The target was an Rrf2 family transcriptional regulator from Alphaproteobacteria.

Target sequence: MFKFSKKMIYAVEAVVYVALHGKTAPVQSRAITGRQQIPERYLEQVLQRLVRCDILKGVRGPRGGYRLARPAERISIGEIVGVIRGLDGGDESNEHESASELGELIVLPIFEGLDREVMERLDRVLVADLLQQAQAGNSDTSDHSASPAQILQRA

Starting minibinder sequence: SSNISEEELLEAIKEFMAFKKRGELDEFAAQFTLDEIEDILDALEEYRKEEDDPKILDRMDQMFFFLYEVKEEMQQ

In silico complex, binder last:
């Protein structure tokens, strides 16, 4: 079954923050951790995985940091989540983890189908969409003007 | 520099992946004290900088996030 993890949320937040604030200069990891109250050690590992997977690009030097590796219109939330969900324990067991034929043939496919649907919906949400929503909500924390569900209804 | 050699770390990664395949990560984590987990996390951070094999890097990442979260739970 699909599991929402803190690192998935942190990864999406980090990419959107970089998209929002990295237009003229790279975004430093300290800027991300200070705003999102994410432990720096944890966030650095998330950011480096995103660089390795061509979602972010590292920029060296004292004015360095992170930028988007691709335009925000070409990065989906599903892609970010997919890169990060592979880090969760127990989800990569491809050996027979089902205890029964009923579980394997009837029950597990229901959950796999839901997981696929979630990922397909996330694939339709772009970093550009979240960036646009973040900019439109620039009166900032307008507490309930938009929700992730509204974004996920896209199509 | 870490207290764990690169060879020891690579063996720990192999063991992690074997336990993960069996769905036994709780048993894997139970082998270590908090201090030992911290040593492994330090080694992962250090040796990751020198590693170029994307398969090994992926496994290092998986082990790092798993053990980091175990550490956080143990400190609660």
């Amino acid at each position: 079954m699909f599991k929402f993890s803190k690192k998935m949320i942190y990864a999406v937040e980090a990419v959107v923050y970089v998209a929002l604030h990295g237009k003229t200069a790279p975004v430093q990891s300290r800027a991300i951790t200070g705003r999102q109250q994410i432990p720096e050690r944890y966030l650095e590992q998330v950011l480096q995985r995103l660089v390795r997977c061509d979602i972010l690009k590292g920029v060296r030097g004292p004015r360095g940091g992170y930028r988007l590796a691709r335009p925000a219109e070409r990065i989906s939330i599903g892609e970010i989540v997919g890169v990060i969900r592979g880090l969760d324990g127990g989800d990569e067991s491809n050996e027979h983890e089902s205890a029964s034929e009923l579980g394997e043939l009837i029950v597990l496919p229901i959950f796999e189908g839901l997981d696929r649907e979630v990922m397909e919906r996330l694939d339709r949400v772009l970093v550009a969409d979240l960036l646009q929503q973040a900019q439109a909500g620039n009166s900032d924390t307008s507490d309930h003007s938009a929700s992730p569900a509204q974004i996920l209804q896209r199509a | 520099s870490s207290n764990i050699s690169e060879e020891e770390l690579l063996e720990a990664i192999k063991e992690f992946m074997a336990f993960k395949k069996r769905g036994e990560l709780d048993e894997f984590a139970a082998q270590f004290t908090l201090d030992e987990i911290e040593d492994i996390l330090d080694a992962l951070e250090e040796y990751r900088k020198e590693e170029d094999d994307p398969k090994i890097l992926d496994r290092m990442d998986q082990m790092f996030f798993f053990l980091y979260e175990v550490k956080e739970e143990m400190q609660q």

All structures and binding effects described here were computed, so however plausible they look, they are predictions and not measurements.

## Step 1: E45K

Glu45, in the binder's third helix, lay against the target's Arg41 and formed a salt bridge with it. Changing it to lysine was predicted to render the binder far less potent at binding the target, and the starting sequence remained the working design.

The variant could not be placed reliably on the target. The binder's Glu38, Asp42 and Glu45 had formed an acidic cluster around the target's Arg41, and reversing one of those charges probably turned attraction into repulsion.

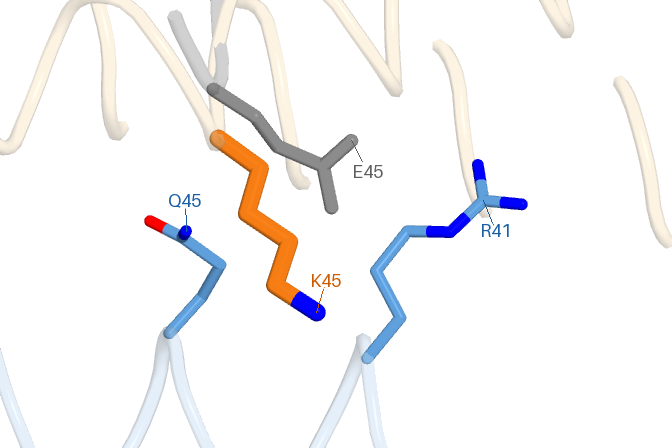
E45K is shown near the target's Arg41 and Gln45, with the old side chain in gray, the new one in orange and target residues in blue. Each close-up shows one of several predicted models, with close polar atoms joined by dashes; some don't hold up in repeat predictions, and the text doesn't count them.

## Step 2: K21F and F65L

The binder's Lys21, in the first helix, had no lasting contact with the target. Phe65, in its fourth helix, nestled among the target's Lys7, Tyr42, Gln45, Val46 and Leu87. Together, the edits made the binder bind far worse in the prediction, and both were dropped.

No dependable pose emerged. Leucine is hydrophobic but lacks phenylalanine's broad, flat ring, so it may have left this site underfilled. That made F65L the likelier cause, although the edits were not tested separately.

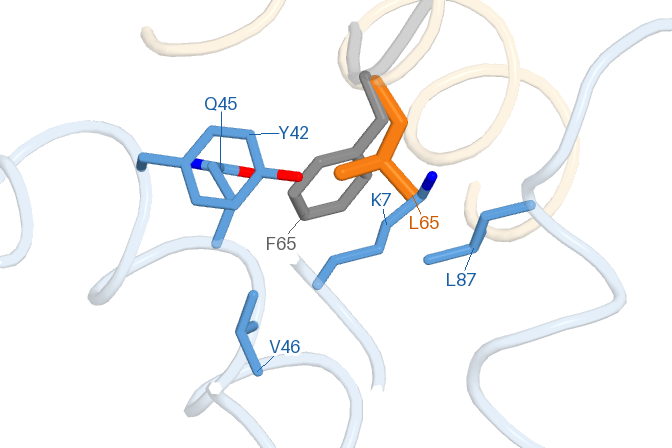
F65L is shown with the target's Lys7, Tyr42, Gln45, Val46 and Leu87, the variant laid onto the earlier design's pose.

## Step 3: R22K and F65W

Arg22, in the binder's first helix, made no regular contact with the target, while Phe65 filled the site lined by the target's Tyr42, Val46 and Leu87. Following these edits, the target was expected to be bound far worse than by the working design, which was left unchanged.

The arrangement of the complex was again uncertain. R22K preserved the charge at a position off the interface, so suspicion fell on F65W. Tryptophan is aromatic too, but its larger double ring may not have fitted.

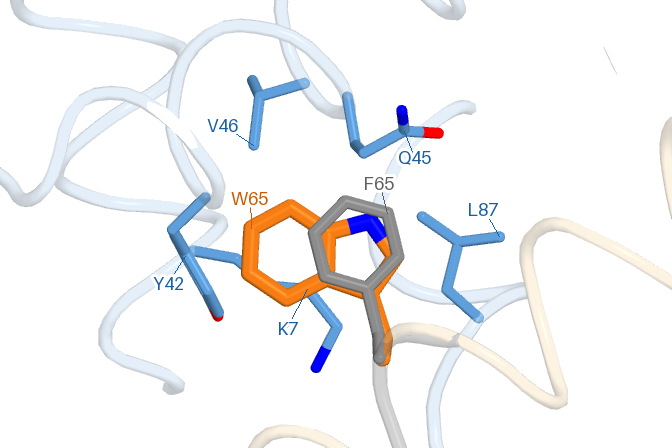
F65W is shown with the target's Lys7, Tyr42, Gln45, Val46 and Leu87, the variant overlaid on the earlier design's pose.

## Step 4: R22A and Q62R

The binder's Arg22 had no settled partner on the target, and Gln62, in its fourth helix, rested against the target's Leu87. With this pair, predicted binding got better, and both edits entered the working design.

Ala22 formed no steady contact either. Arg62 hydrogen-bonded to the backbone of the target's Gly86, and the binder's Arg48 now also leaned on the target's Gln45. Arginine's long side chain is well suited to reaching a backbone carbonyl, and that bond may have outweighed its closeness to the target's positive Arg49. Neither edit could be given the credit alone.

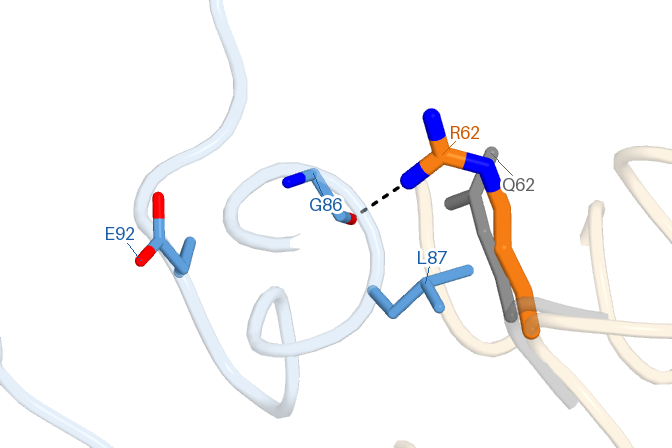
Q62R is shown beside the target's Gly86, Leu87 and Glu92.

## Step 5: F64T

In the working design, Phe64 of the binder's fourth helix lay against the target's Arg41 and Gln45. Given threonine there, computed binding dropped steeply, and the edit was set aside.

The binder no longer had a well-defined position on the target. An aromatic ring can cover the flat ends and aliphatic stems of arginine and glutamine. Threonine was probably too short to do so, and its branching near the backbone also suits a helix less well.

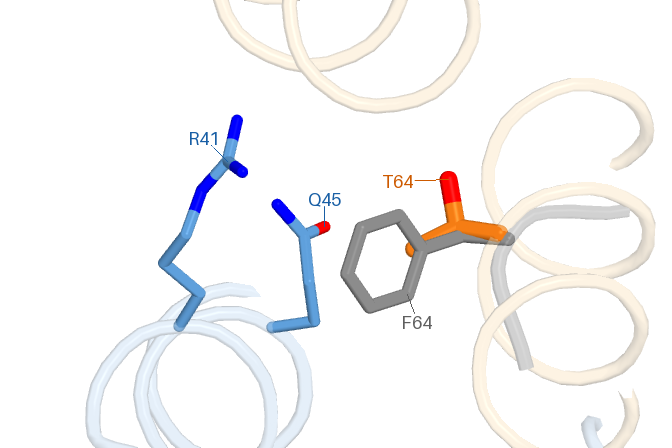
F64T is shown with the target's Arg41 and Gln45.

## Step 6: L41R

The binder's Leu41, in the third helix, touched the target's residue of the same number, Arg41. With L41R, the modelled complex seemed far more loosely bound, so leucine stayed.

No trustworthy pose was found. The edit presumably exchanged a nonpolar contact for a positive charge right beside the target's arginine, echoing the result of E45K.

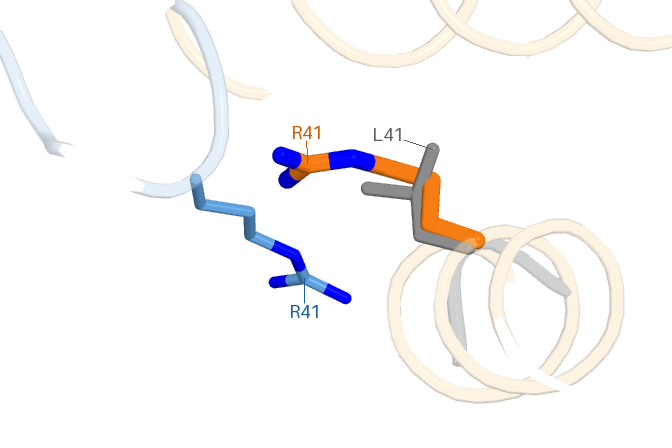
L41R is shown next to the target's Arg41, the variant laid onto the earlier design's pose.

## Step 7: F64W

The binder's Phe64, which contacted the target's Arg41 and Gln45, was changed to tryptophan. This was predicted to render the binder more potent at binding the target, and F64W joined the working design.

Trp64 kept those contacts and also reached the target's Tyr42. Some neighboring contacts gave way: the binder's Glu45 and Tyr68 stopped pressing against the target's Arg41, and its Arg48 against the target's Gln45. The larger ring apparently covered this surface well enough to compensate. Threonine, phenylalanine and tryptophan together suggested that position 64 rewarded aromatic area.

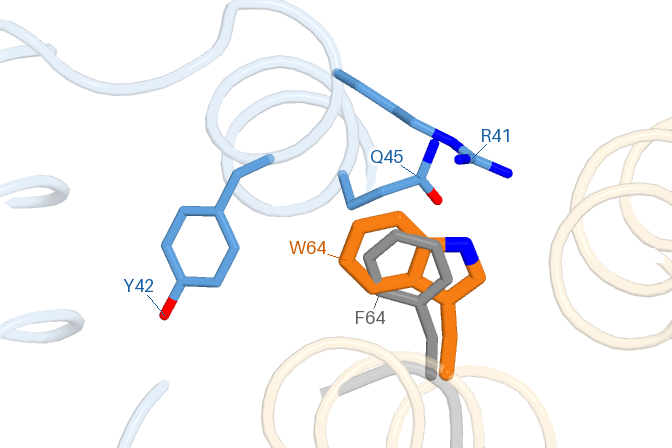
F64W is shown against the target's Arg41, Tyr42 and Gln45.

## Step 8: K20F and Y68L

Lys20, in the binder's first helix, hydrogen-bonded to the backbone of the target's Gly89. Tyr68, in its fourth helix, sat against the target's Tyr42. The prediction for the two edits was much worse binding, and neither was kept.

The variant lacked a convincing pose. Phenylalanine's side chain cannot donate lysine's hydrogen bond, and leucine cannot reproduce a contact between aromatic rings. Either loss, or both, could have been responsible.

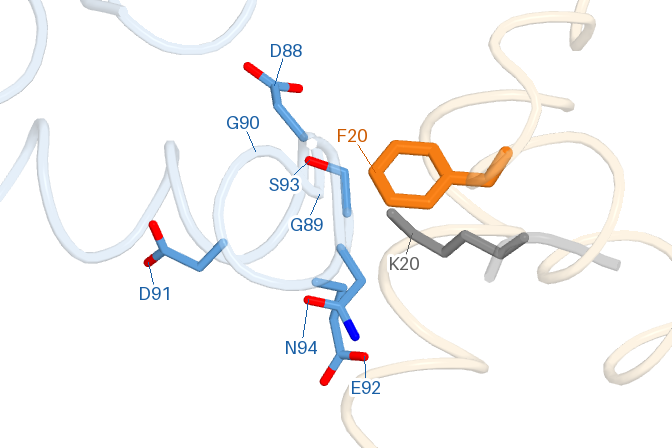
K20F is shown near the target's stretch from Asp88 to Asn94, including Gly89.

## Step 9: F65I

This step changed only the binder's Phe65, still seated among the target's Lys7, Tyr42, Gln45, Val46 and Leu87. Following F65I, the target was predicted to be bound far worse than by the working design, and phenylalanine was retained.

The binder's placement became unreliable. With no accompanying edit, the loss could be assigned to position 65. Taken with the leucine and tryptophan variants, it suggested that the site needed phenylalanine's particular size and shape as well as its hydrophobicity.

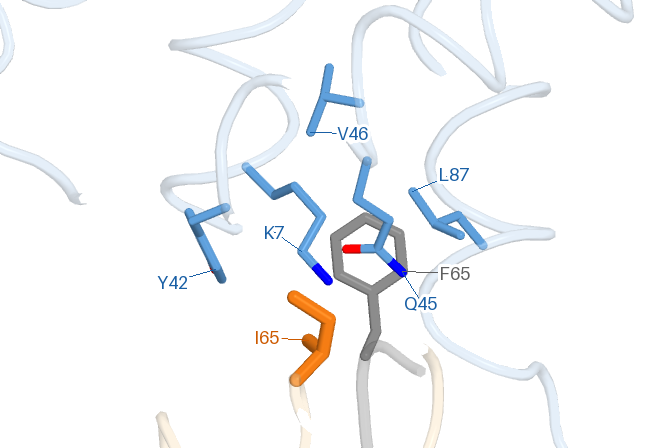
F65I is shown among the target's Lys7, Tyr42, Gln45, Val46 and Leu87.

## Step 10: L41K

The binder's Leu41, in contact with the target's Arg41, was replaced by lysine. Here predicted binding got worse, and the working design stood.

A pose was still obtained, with the new lysine's charge close to the target's Arg41. The binder's Lys71 was no longer near that arginine, but any relief was evidently insufficient. Lysine cost less than arginine had in step 6, yet both results pointed to repulsion between like charges.

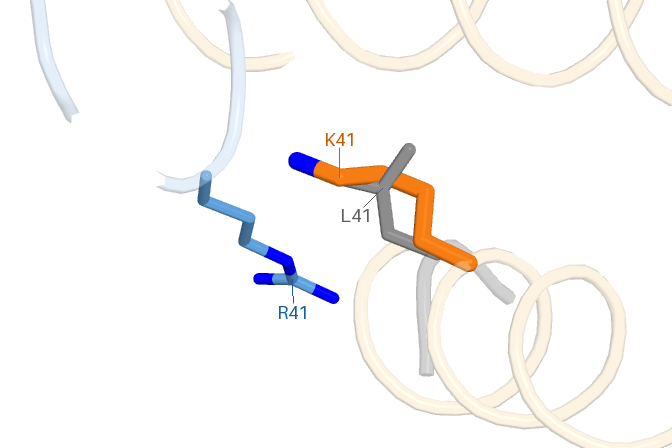
L41K is shown beside the target's Arg41.

## Step 11: R48K

Arg48, in the binder's third helix, hydrogen-bonded to the target's Gln45 and lay near the positive charge of the target's Arg52. Given R48K, the binder's computed binding rose, and the edit was carried forward.

Lys48 kept both the hydrogen bond and the like-charged neighbor. Elsewhere, a backbone hydrogen bond appeared between the binder's Lys21 and the target's Asn94. Lysine's slimmer tip may have fitted more easily, but the local contacts offered no clear explanation.

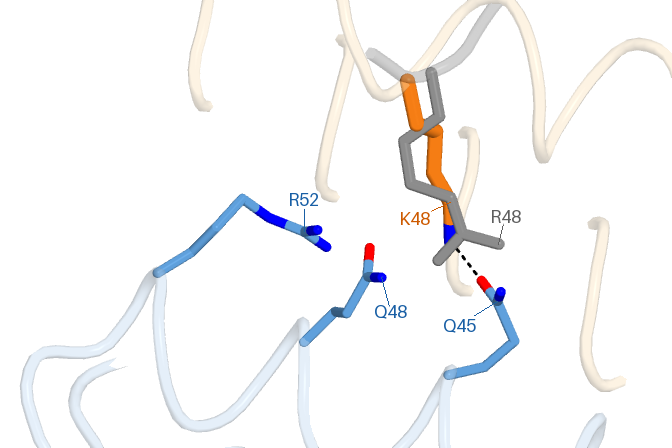
R48K is shown with the target's Gln45, Gln48 and Arg52.

## Step 12: A18E and D52T

Neither Ala18, in the binder's first helix, nor Asp52, in one of its loops, consistently touched the target. With both edited, the modelled complex seemed about as tightly bound as before, and the pair was not adopted.

Glu18 and Thr52 also stayed clear of the target, which probably explained the tolerance. The bond between the binder's Lys21 and the target's Asn94 disappeared at no evident cost, weakening it as an explanation for step 11.

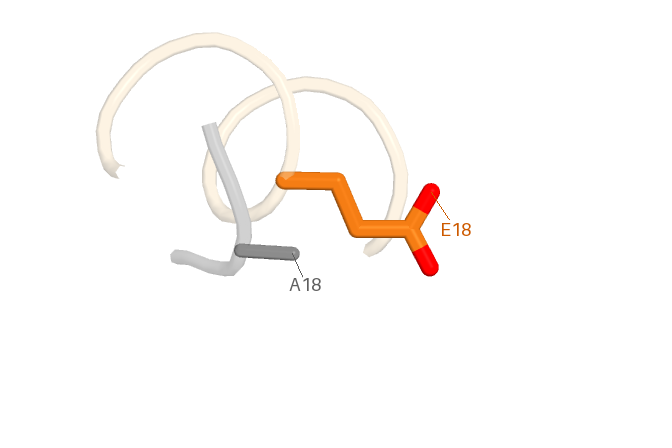
A18E is shown, with no target residue close enough to be drawn.

## Step 13: W64T

The binder's Trp64 spanned the target's Arg41, Tyr42 and Gln45. Substituting threonine was predicted to render the binder far less potent at binding, so tryptophan remained.

Thr64 reached only the target's Gln45. The binder's Asp61 gained close contact with the target's Arg49, but this did not make up the difference. This time the likely cause was visible in the pose, as the short side chain had lost touch with the target's Arg41 and Tyr42.

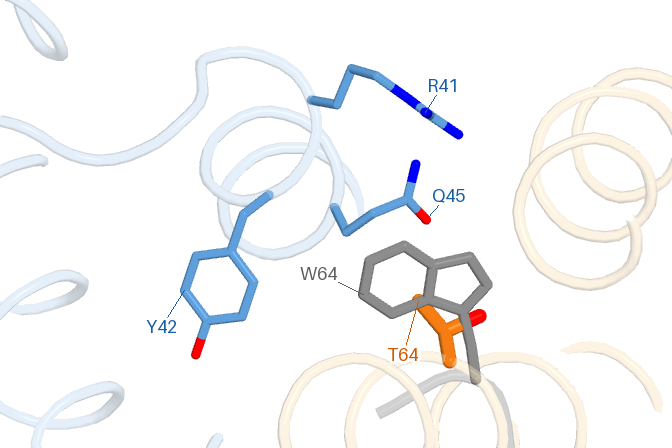
W64T is shown with the target's Arg41, Tyr42 and Gln45.

## Step 14: I4L and D52T

Ile4 and Asp52 both lay in binder loops, without stable contacts to the target. The edits made the binder bind much the same in the prediction, and the working design was kept as it was.

Leu4 and Thr52 found no partners on the target, so little change was to be expected. Once more, the binder's Lys21 lost its bond to the target's Asn94 without apparent penalty.

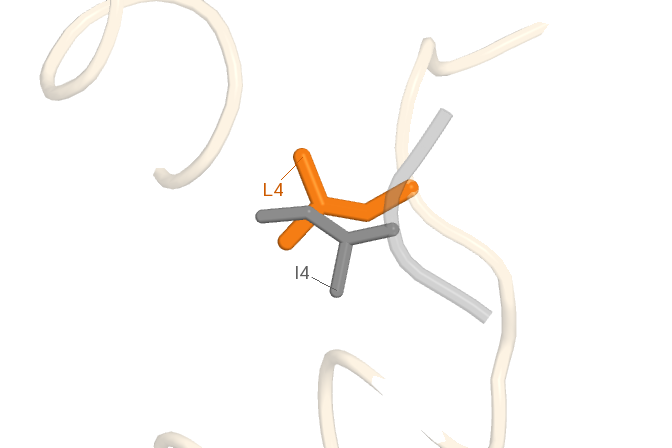
I4L is shown, with no target residue near enough to appear.

## Step 15: A22F

Ala22, in the binder's first helix, only grazed the target's Asn94. Following A22F, the target was expected to be bound worse than by the working design, and alanine was retained.

Phe22 merely brushed the target's Glu92. Hydrogen bonds were lost between the binder's Lys21 and the target's Asn94, and between the binder's Arg62 and the backbone of the target's Gly86. The ring may have disturbed this edge of the interface while adding little. Since the Lys21 bond had seemed dispensable, the Arg62 bond was the more plausible costly loss.

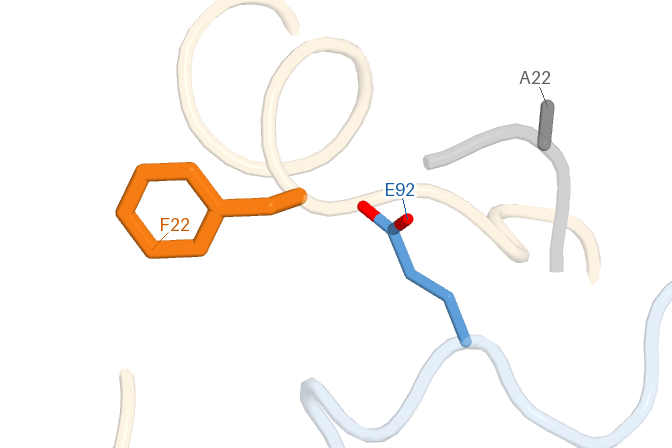
A22F is shown near the target's Glu92, with the old binder laid onto the new pose.

## Step 16: W64N and F65Q

The binder's Trp64 covered the target's Arg41, Tyr42 and Gln45, while Phe65 engaged the target's Lys7, Tyr42, Gln45, Val46 and Leu87. When both were changed, predicted binding got far worse, and the edits were discarded.

No credible pose remained. Smaller polar amides had replaced both rings, probably removing much of the buried nonpolar surface. Their separate effects were unknown, but each position had already been sensitive on its own.

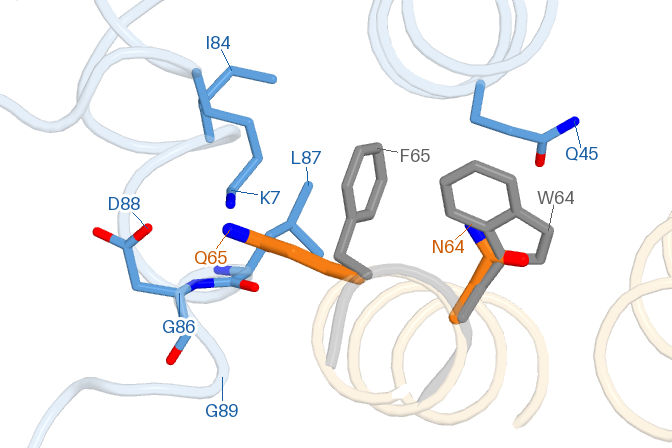
W64N and F65Q are shown on the earlier design's pose, with target residues including Lys7, Gln45, Ile84 and Leu87.

## Step 17: L25A

Leu25, in the binder's second helix, had no persistent contact with the target. Given L25A, computed binding stayed roughly level, and the edit was not taken up.

Ala25 did not engage the target either. The binder's Lys20 came to rest against the target's Gly90, and its Lys21 against the target's Asn94, but these peripheral contacts apparently added little.

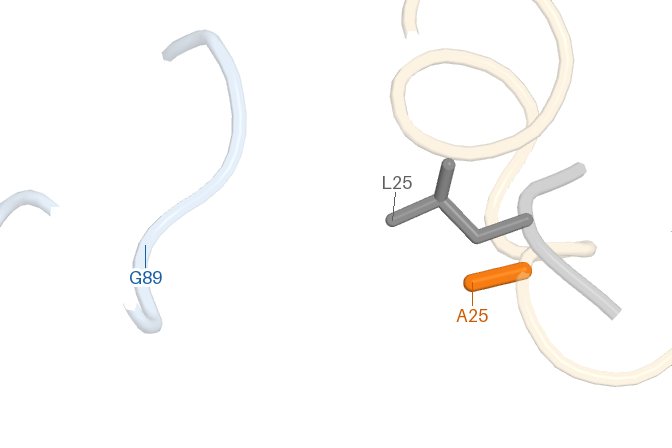
L25A is shown with the target's Gly89.

## The final design

The best design overall was the working design from step 11, carrying R22A, R48K, Q62R and F64W. It was predicted to bind far better than the starting design, with a confidently modelled interface.

Final minibinder sequence: SSNISEEELLEAIKEFMAFKKAGELDEFAAQFTLDEIEDILDALEEYKKEEDDPKILDRMDRMWFFLYEVKEEMQQ

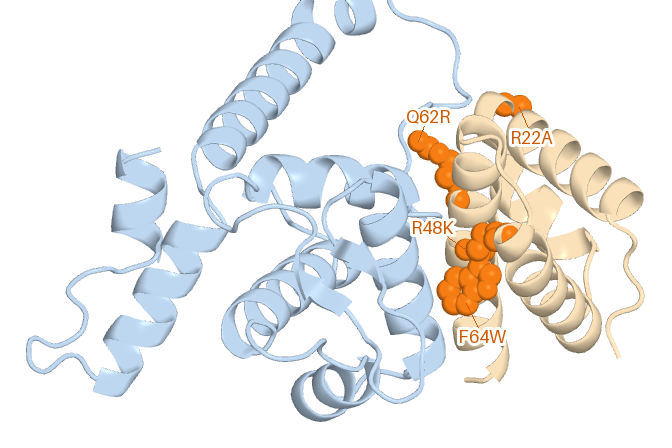
The whole final complex is shown with the target in pale blue, the binder in pale orange and the side chains that differ from the start as orange spheres.

## What the target wanted

The predictions favored an aromatic center on the binder's fourth helix. Position 65 did best with phenylalanine, set among the target's Lys7, Tyr42, Gln45, Val46 and Leu87. Position 64 did best with tryptophan, spread over the target's Arg41, Tyr42 and Gln45. Tyr68 added a ring against the target's Tyr42, though it was never tested alone.

Around that center, the modelled complex paired binder acids with target bases: Glu38, Asp42 and Glu45 with Arg41, Asp58 with Arg49, Asp61 with Arg49 and Arg52, and Glu69 with Lys7. Of these acids, only Glu45 was probed. Positive binder residues had a place where they could hydrogen-bond, as Lys48 did to the target's Gln45 and Arg62 to the backbone of the target's Gly86, although Arg62's benefit was never separated from R22A.

The predictions argued against positive charge at binder positions 41 and 45, beside the target's Arg41, against small polar residues at 64, against replacing Phe65, and against phenylalanine at 22. The edits tried at binder positions 4, 18, 25 and 52, which made no steady contact with the target, left predicted binding about where it was.